Interviewer: This site on the Corynebacterium transcription antitermination protein NusB mixes oily side chains with charged ones. How does a binder cover the first without stranding the second away from water?

The target is: MKSQETRSSWKRRGSRYKARRRAVDILFEAEMRDIDPVAIVEDRVVLSRLNGTDVNQVPSYTKEIVSGAAMELDRLDELIAAHLAEDWSLERIMTVDRAILRVSVWELIFNPDVPLATAIIEGVELASEYSTDVSPAYVHALLDSIAKNIDEYRAGSVTPVENSEAEAAGYPVEESIEEDSQ

The starting 67-residue minibinder is: MITIEEAFKRAYDYYNGDRELYKKLAENEEFKKALEDLVETSEDGDDDFFSRLIRLFKKFYEKIKAQ

A model of the two together, with the target as the first chain:
């Protein structure tokens, strides 16, 4: 009954999803309150130290995402805007979708240790959990579009390329999840 | 601590910016009760408050749009 190691393997994948989701929560809060999301993280760290207990301990990966996204925000927003489908614009998408895209695009560009397919699937799952029934399809298409240029974007190119993707190319259906661990 | 009025206003203003959604949510007593319950059960520094708020918006956005 060594379920902890088996669940640790599953929980590690679930823990990274939860860390991404927590980052979305923080970016959403920051935008709703019009404050720096890094300040939200710092407030949680200070409270934890003062109380000597984990009042709202922020996972390490969540801190990495939030700090990274805050630092690169203009770049992330430029890439998102350049890759939105025709009937979406950065200012028209829901705040929660903007937070999801910021987390997912940051991960694609700045964390090469995460496979592209994983970052995309996890972002789509965040949209499925948090947003409307049409959002996962648009998130999937946007992240796929960015991933097609990933080598250039990771090399530091943020020059908007022509949107050669047909933004009205159709309504993607949910794809089956192909995973080793089940 | 966030008040019910602050949560209500910020949720409308930031989640969608949709004036029709704002009006429909403002008129929905079930949403107002759910939001009140969320605020009453939350504490300062509650790290899942905004996750629960997002889920509440999703639930009622879909409910209002479907009806």
């Amino acid at each position: 009954m060594k379920s902890q190691e088996t669940r640790s393997s599953w929980k590690r994948r679930g823990s990274r999803y939860k860390a991404r989701r927590r980052a979305v929560d923080i970016l959403f809060e920051a935008e709703m309150r019009d404050i720096d999301p890094v300040a939200i993280v710092e407030d949680r760290v200070v409270l934890s130290r003062l109380n000597g207990t984990d009042v709202n301990q922020v996972p390490s990966y969540t801190k990495e995402i939030v700090s990274g996204a805050a630092m690169e925000l203009d770049r992330l927003d430029e890439l998102i805007a350049a890759h939105l489908a025709e009937d979406w614009s950065l200012e028209r998408i829901m705040t929660v979708d903007r937070a999801i895209l910021r987390v997912s695009v940051w991960e694609l560009i700045f964390n090469p240790d995460v496979p592209l397919a994983t970052a995309i699937i996890e972002g789509v799952e965040l949209a499925s959990e948090y947003s409307t029934d049409v959002s996962p399809a648009y998130v999937h298409a946007l992240l796929d579009s960015i991933a097609k240029n990933i080598d250039e974007y990771r090399a530091g190119s943020v020059t908007p390329v022509e949107n050669s993707e047909a933004e009205a190319a159709g309504y993607p259906v949910e794809e089956s999840i192909e995973e080793d661990s089940q | 601590m966030i008040t019910i009025e602050e949560a209500f206003k910020r949720a409308y203003d930031y989640y969608n910016g949709d004036r029709e959604l704002y009006k429909k949510l403002a008129e929905n007593e079930e949403f107002k009760k759910a939001l009140e319950d969320l605020v009453e059960t939350s504490e300062d520094g509650d790290d899942d408050f905004f996750s629960r708020l997002i889920r509440l918006f999703k639930k009622f956005y879909e409910k209002i749009k479907a009806q």

Designer: I can answer only from predictions. Every structure and outcome here is computed, not measured.

Interviewer: Binder Y15 grazes target M94, I54 rests on target F28, V96 and Y130, and Y61 on target T132. True or false: Y15K, I54M and Y61Q together weaken binding.

Designer: True, it is predicted to bind less well. No reliable pose emerges, so contacts cannot explain why.

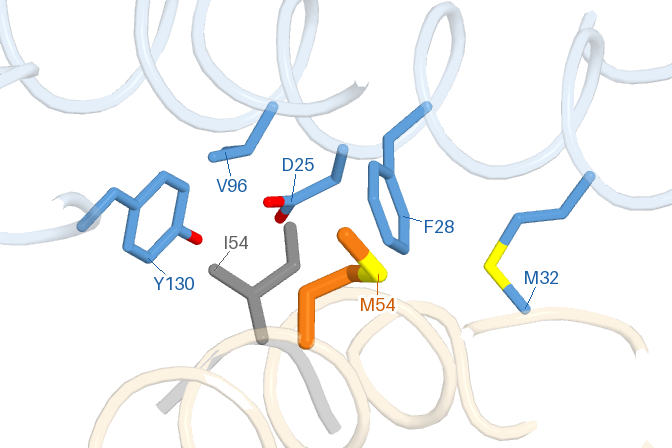
I54M overlaid on the earlier pose, old side chain gray and new orange, with target D25, F28, M32, V96 and Y130 blue. These views use one predicted model apiece and draw its polar contacts as dashes; the text follows the consensus of the predictions, so the two can differ.

Interviewer: Binder R10 touches target M32, D46 grazes target R44, and R55 lies on target Y130, salt-bridging E129 near R21. Are R10N, D46A and R55E likely to be harmful?

Designer: Yes, they are predicted to be harmful. The pose is uncertain, though E55 might repel target E129.

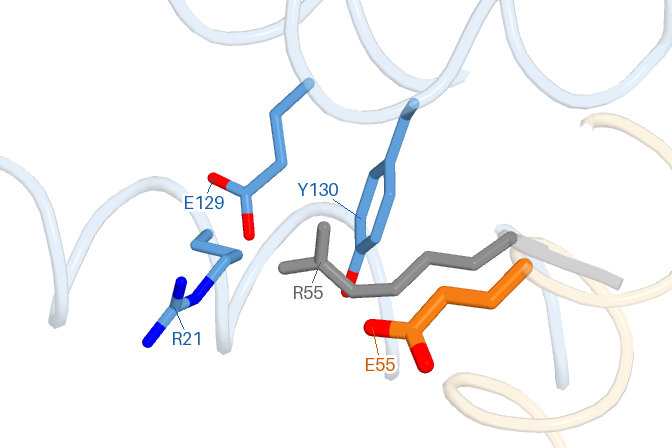
R55E with target R21, E129 and Y130.

Interviewer: How would R10W, at that M32 contact, and G45N, where glycine brushes target R44, change the interaction?

Designer: They are predicted to strengthen it, making this the current lead. W10 lies against target M32 and R33 and hydrogen-bonds to the M32 backbone. N45 makes no lasting contact, while binder D47 gains a salt bridge to target R44 and leaves N56. The broad indole may help, but its effect isn't isolated.

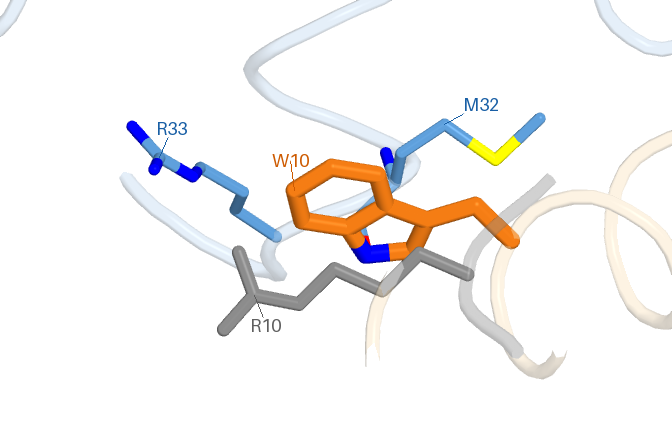
R10W with target M32 and R33.

Interviewer: Binder F50 covers target F28, E29 and R33, K58 hydrogen-bonds to the target backbone at S128, E129 and S131, and Y61 meets T132. Would a variant with F50H, K58Y and Y61M outcompete the current lead?

Designer: No, it is expected to lose badly. There is no dependable pose, but losing both an oily ring and lysine's amine could be costly.

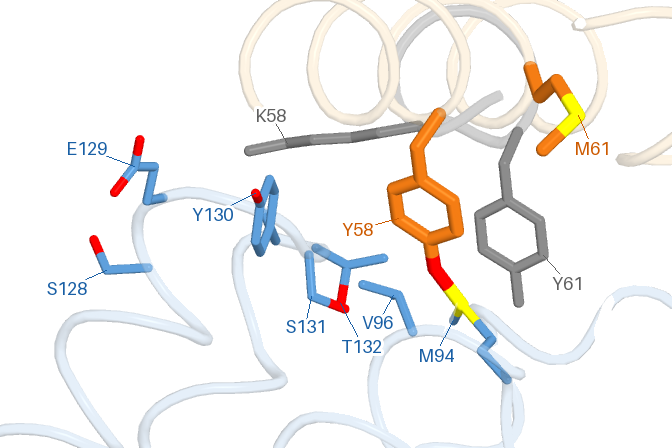
K58Y and Y61M with target M94, V96 and S128 through T132.

Interviewer: Does F50M alone, replacing that ring on target F28, E29 and R33, enhance binding?

Designer: Yes, predicted binding improves, and M50 is kept. It lies along target D25, F28 and E29, although binder I54 loses target V96. A flexible chain probably fits here better than a rigid ring.

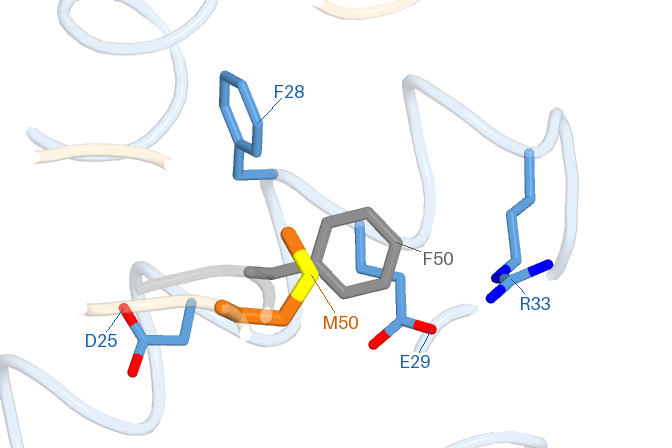
F50M with target D25, F28, E29 and R33.

Interviewer: Binder W10 covers target M32 and R33, and binder D13 also touches M32. True or false: W10E with D13Q weakens binding.

Designer: True, predicted binding falls sharply. Both still touch M32, and Q13's backbone hydrogen-bonds to target T95, but position 10 loses R33. Glutamate is presumably a poor cover for oily methionine.

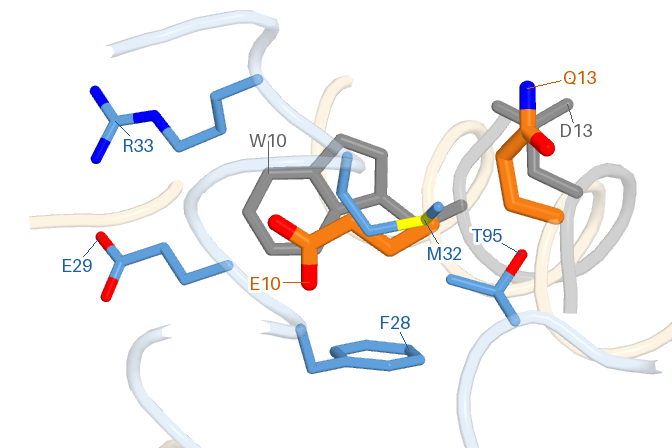
W10E and D13Q with target F28, E29, M32, R33 and T95.

Interviewer: Binder M50 sits on target D25, F28 and E29, K58 bonds to the target backbone, and E62 lies near target D133. Are M50Y, K58H and E62R likely to be harmful?

Designer: Yes, severely so in the prediction, and no credible pose remains. Any relief of repulsion from D133 may be outweighed by rings replacing flexible chains.

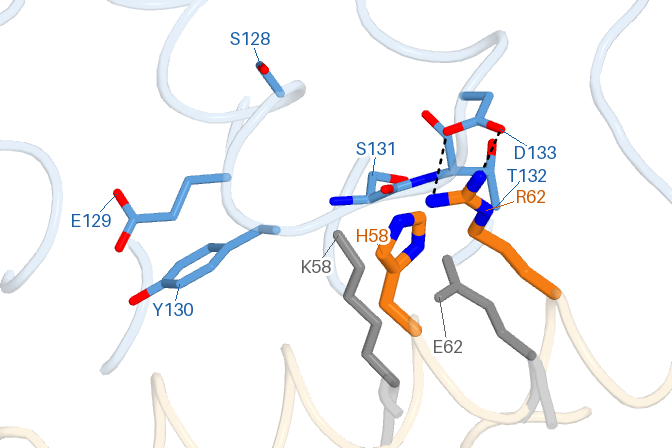
K58H and E62R with target S128 through D133.

Interviewer: Binder D13 touches target M32, and Y61 touches target T132. How would D13K and Y61R change the interaction?

Designer: They strengthen the modelled interaction, and both carry forward. Each keeps its partner, while binder N16 settles against target M94, and R55 against target E129. Added positive charge may suit the site's acidic residues.

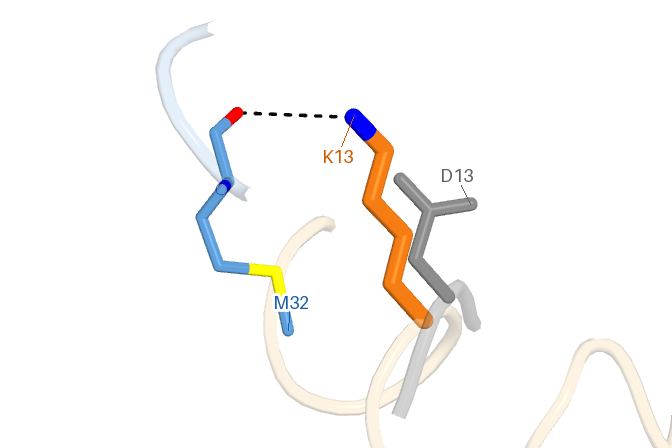
D13K with target M32.

Interviewer: Binder A26, A34 and K63, in helices 2, 3 and 4, have no consistent target contact. Would a variant with A26L, A34Q and K63I outcompete the current lead?

Designer: Yes, it is expected to, and it becomes the current lead. The new residues don't engage the target either, so contacts leave the gain unexplained.

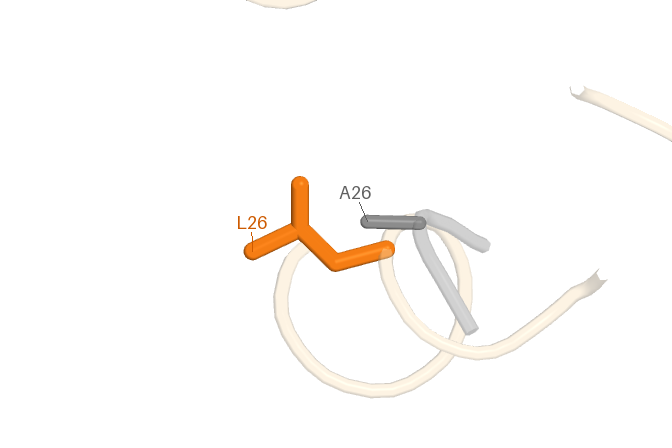
A26L, with no target residue close enough to draw.

Interviewer: Binder M50 meets target D25, F28 and E29, while L53 has no regular partner. Does M50F with L53F enhance binding?

Designer: No, it greatly reduces predicted binding. F50 keeps those partners, F53 finds none, and binder R55 loses its packing against target E129. Two added rings might crowd helix 4.

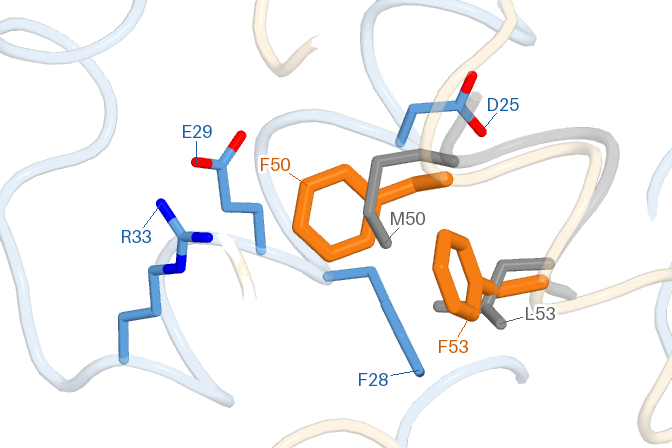
M50F and L53F with target D25, F28, E29 and R33.

Interviewer: True or false: the same M50F mutation plus D46E, where aspartate skims target R44, weakens binding.

Designer: True, it is computed to bind less well. F50 trades target D25 for R33, E46 has no stable contact, and binder N16 leaves target M94. New backbone hydrogen bonds from binder W10 and K13 apparently don't compensate.

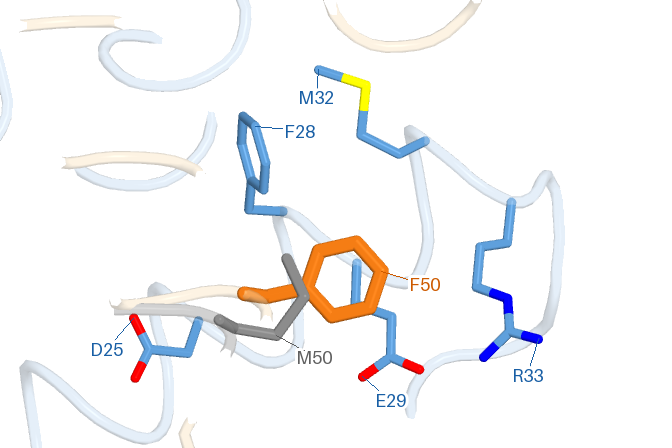
M50F with target D25, F28, E29, M32 and R33.

Interviewer: Binder S51 hydrogen-bonds to target Y130. Is S51G, again with M50F, likely to be harmful?

Designer: Yes, the prediction is unfavorable. F50 touches only target F28 and E29, G51 loses the hydrogen bond, and binder D48 nears the like-charged target D25. Either mutation could be responsible.

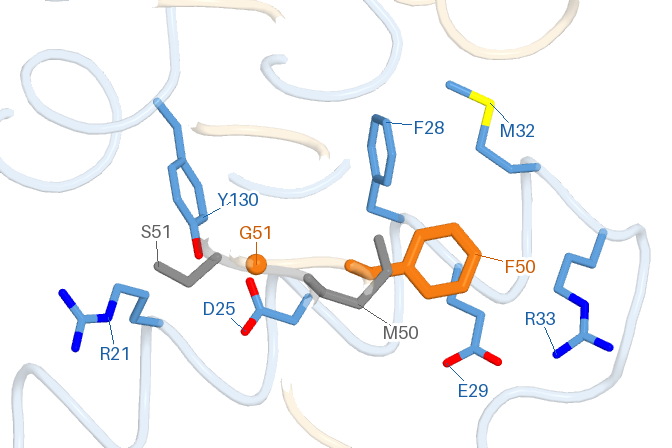
M50F and S51G with target residues including D25, F28, E29 and Y130.

Interviewer: How would D46E with S51G, at those R44 and Y130 contacts, change the interaction?

Designer: Predicted binding is about the same, so the current lead stays. E46 makes no lasting contact, and G51 only brushes target D25 and Y130, while binder D47 gains a hydrogen bond to target N56. The serine seems dispensable, which points to M50F in the previous two losses.

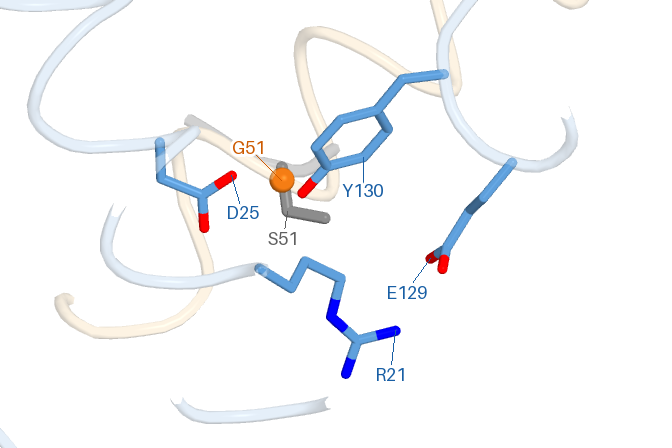
S51G with target R21, D25, E129 and Y130.

Interviewer: Binder R55 salt-bridges target E129, and K58 bonds to the target backbone at S128 and S131. Would R55W with K58R outcompete the current lead?

Designer: No, it is expected to lose. W55 hydrogen-bonds to E129 and R58 still reaches the backbone, so the missing salt bridge is a plausible cause, though not an isolated one.

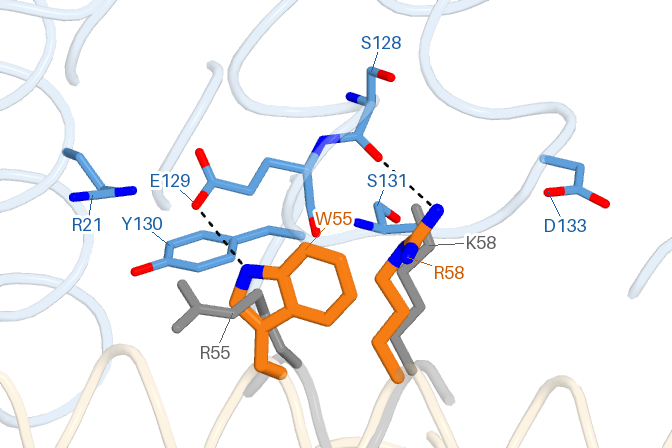
R55W and K58R with target R21, S128 through S131, and D133.

Interviewer: Does S51Y with K58H, replacing the serine on target Y130 and that backbone-bonding lysine, enhance binding?

Designer: No, computed binding drops steeply. Y51 presses against target R21, E129 and Y130, and binder R55 loses its salt bridge. H58 touches target S131 and T132 without the backbone bonds. Histidine may be too short, and tyrosine may displace R55.

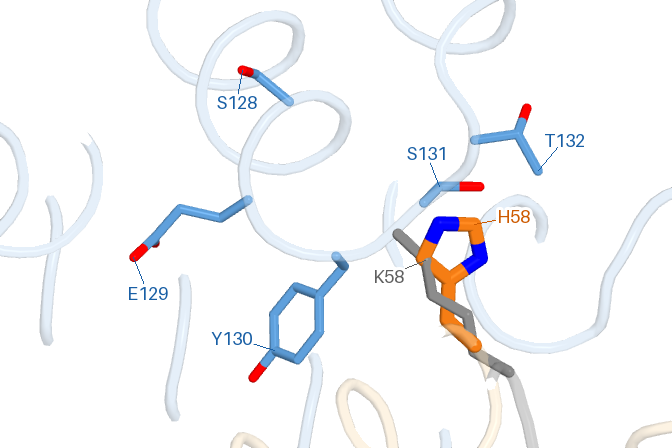
K58H with target S128 through T132.

Interviewer: Binder Y14 nestles against target F28, M94 and V96 and hydrogen-bonds to the Y130 backbone. Binder N45 and D46 graze target D54 and R44. True or false: Y14K, N45Q and D46S weaken binding.

Designer: True, by a large predicted margin. K14 keeps F28 and V96 but loses M94 and the hydrogen bond, and binder N16 also leaves M94. Q45 and S46 hold no contacts. Putting a charge in an oily patch is the likeliest cost.

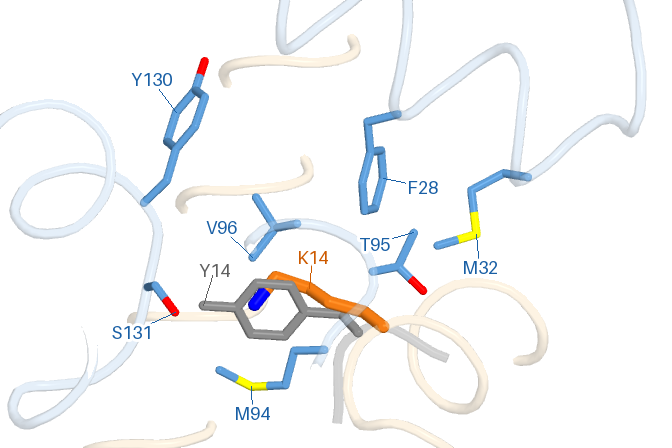
Y14K with target F28, M32, M94, T95, V96, Y130 and S131.

Interviewer: Which design comes out best?

Designer: The one carrying R10W, D13K, A26L, A34Q, G45N, F50M, Y61R and K63I. It is predicted to bind far better than the start, with a confidently modelled interface.

Its sequence is: MITIEEAFKWAYKYYNGDRELYKKLLENEEFKKQLEDLVETSEDNDDDFMSRLIRLFKKFREIIKAQ

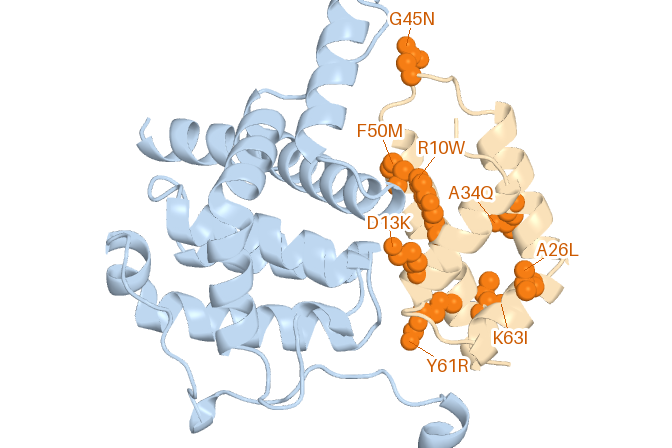
The final complex, target pale blue and binder pale orange, with mutated side chains as orange spheres.

Interviewer: So what does this target want from a binder?

Designer: In helix 1, the predictions favor large aromatics: W10 over target M32 and R33, and Y14 against target F28, M94 and V96. In helix 4, they favor flexible M50 and oily I54 around target F28, positive R55 for target E129, and a long hydrogen-bond donor like K58 for the target backbone. Acidic D47 pairs with target R22, and positive residues at binder positions 13 and 61 are favored together.

They disfavor rings at binder positions 50 and 58, bulk at 51, an acid at 10, lysine at 14 and losing the positive charge at 55. Only methionine's advantage over phenylalanine at 50 rests on a single mutation; the rest is inferred from combinations.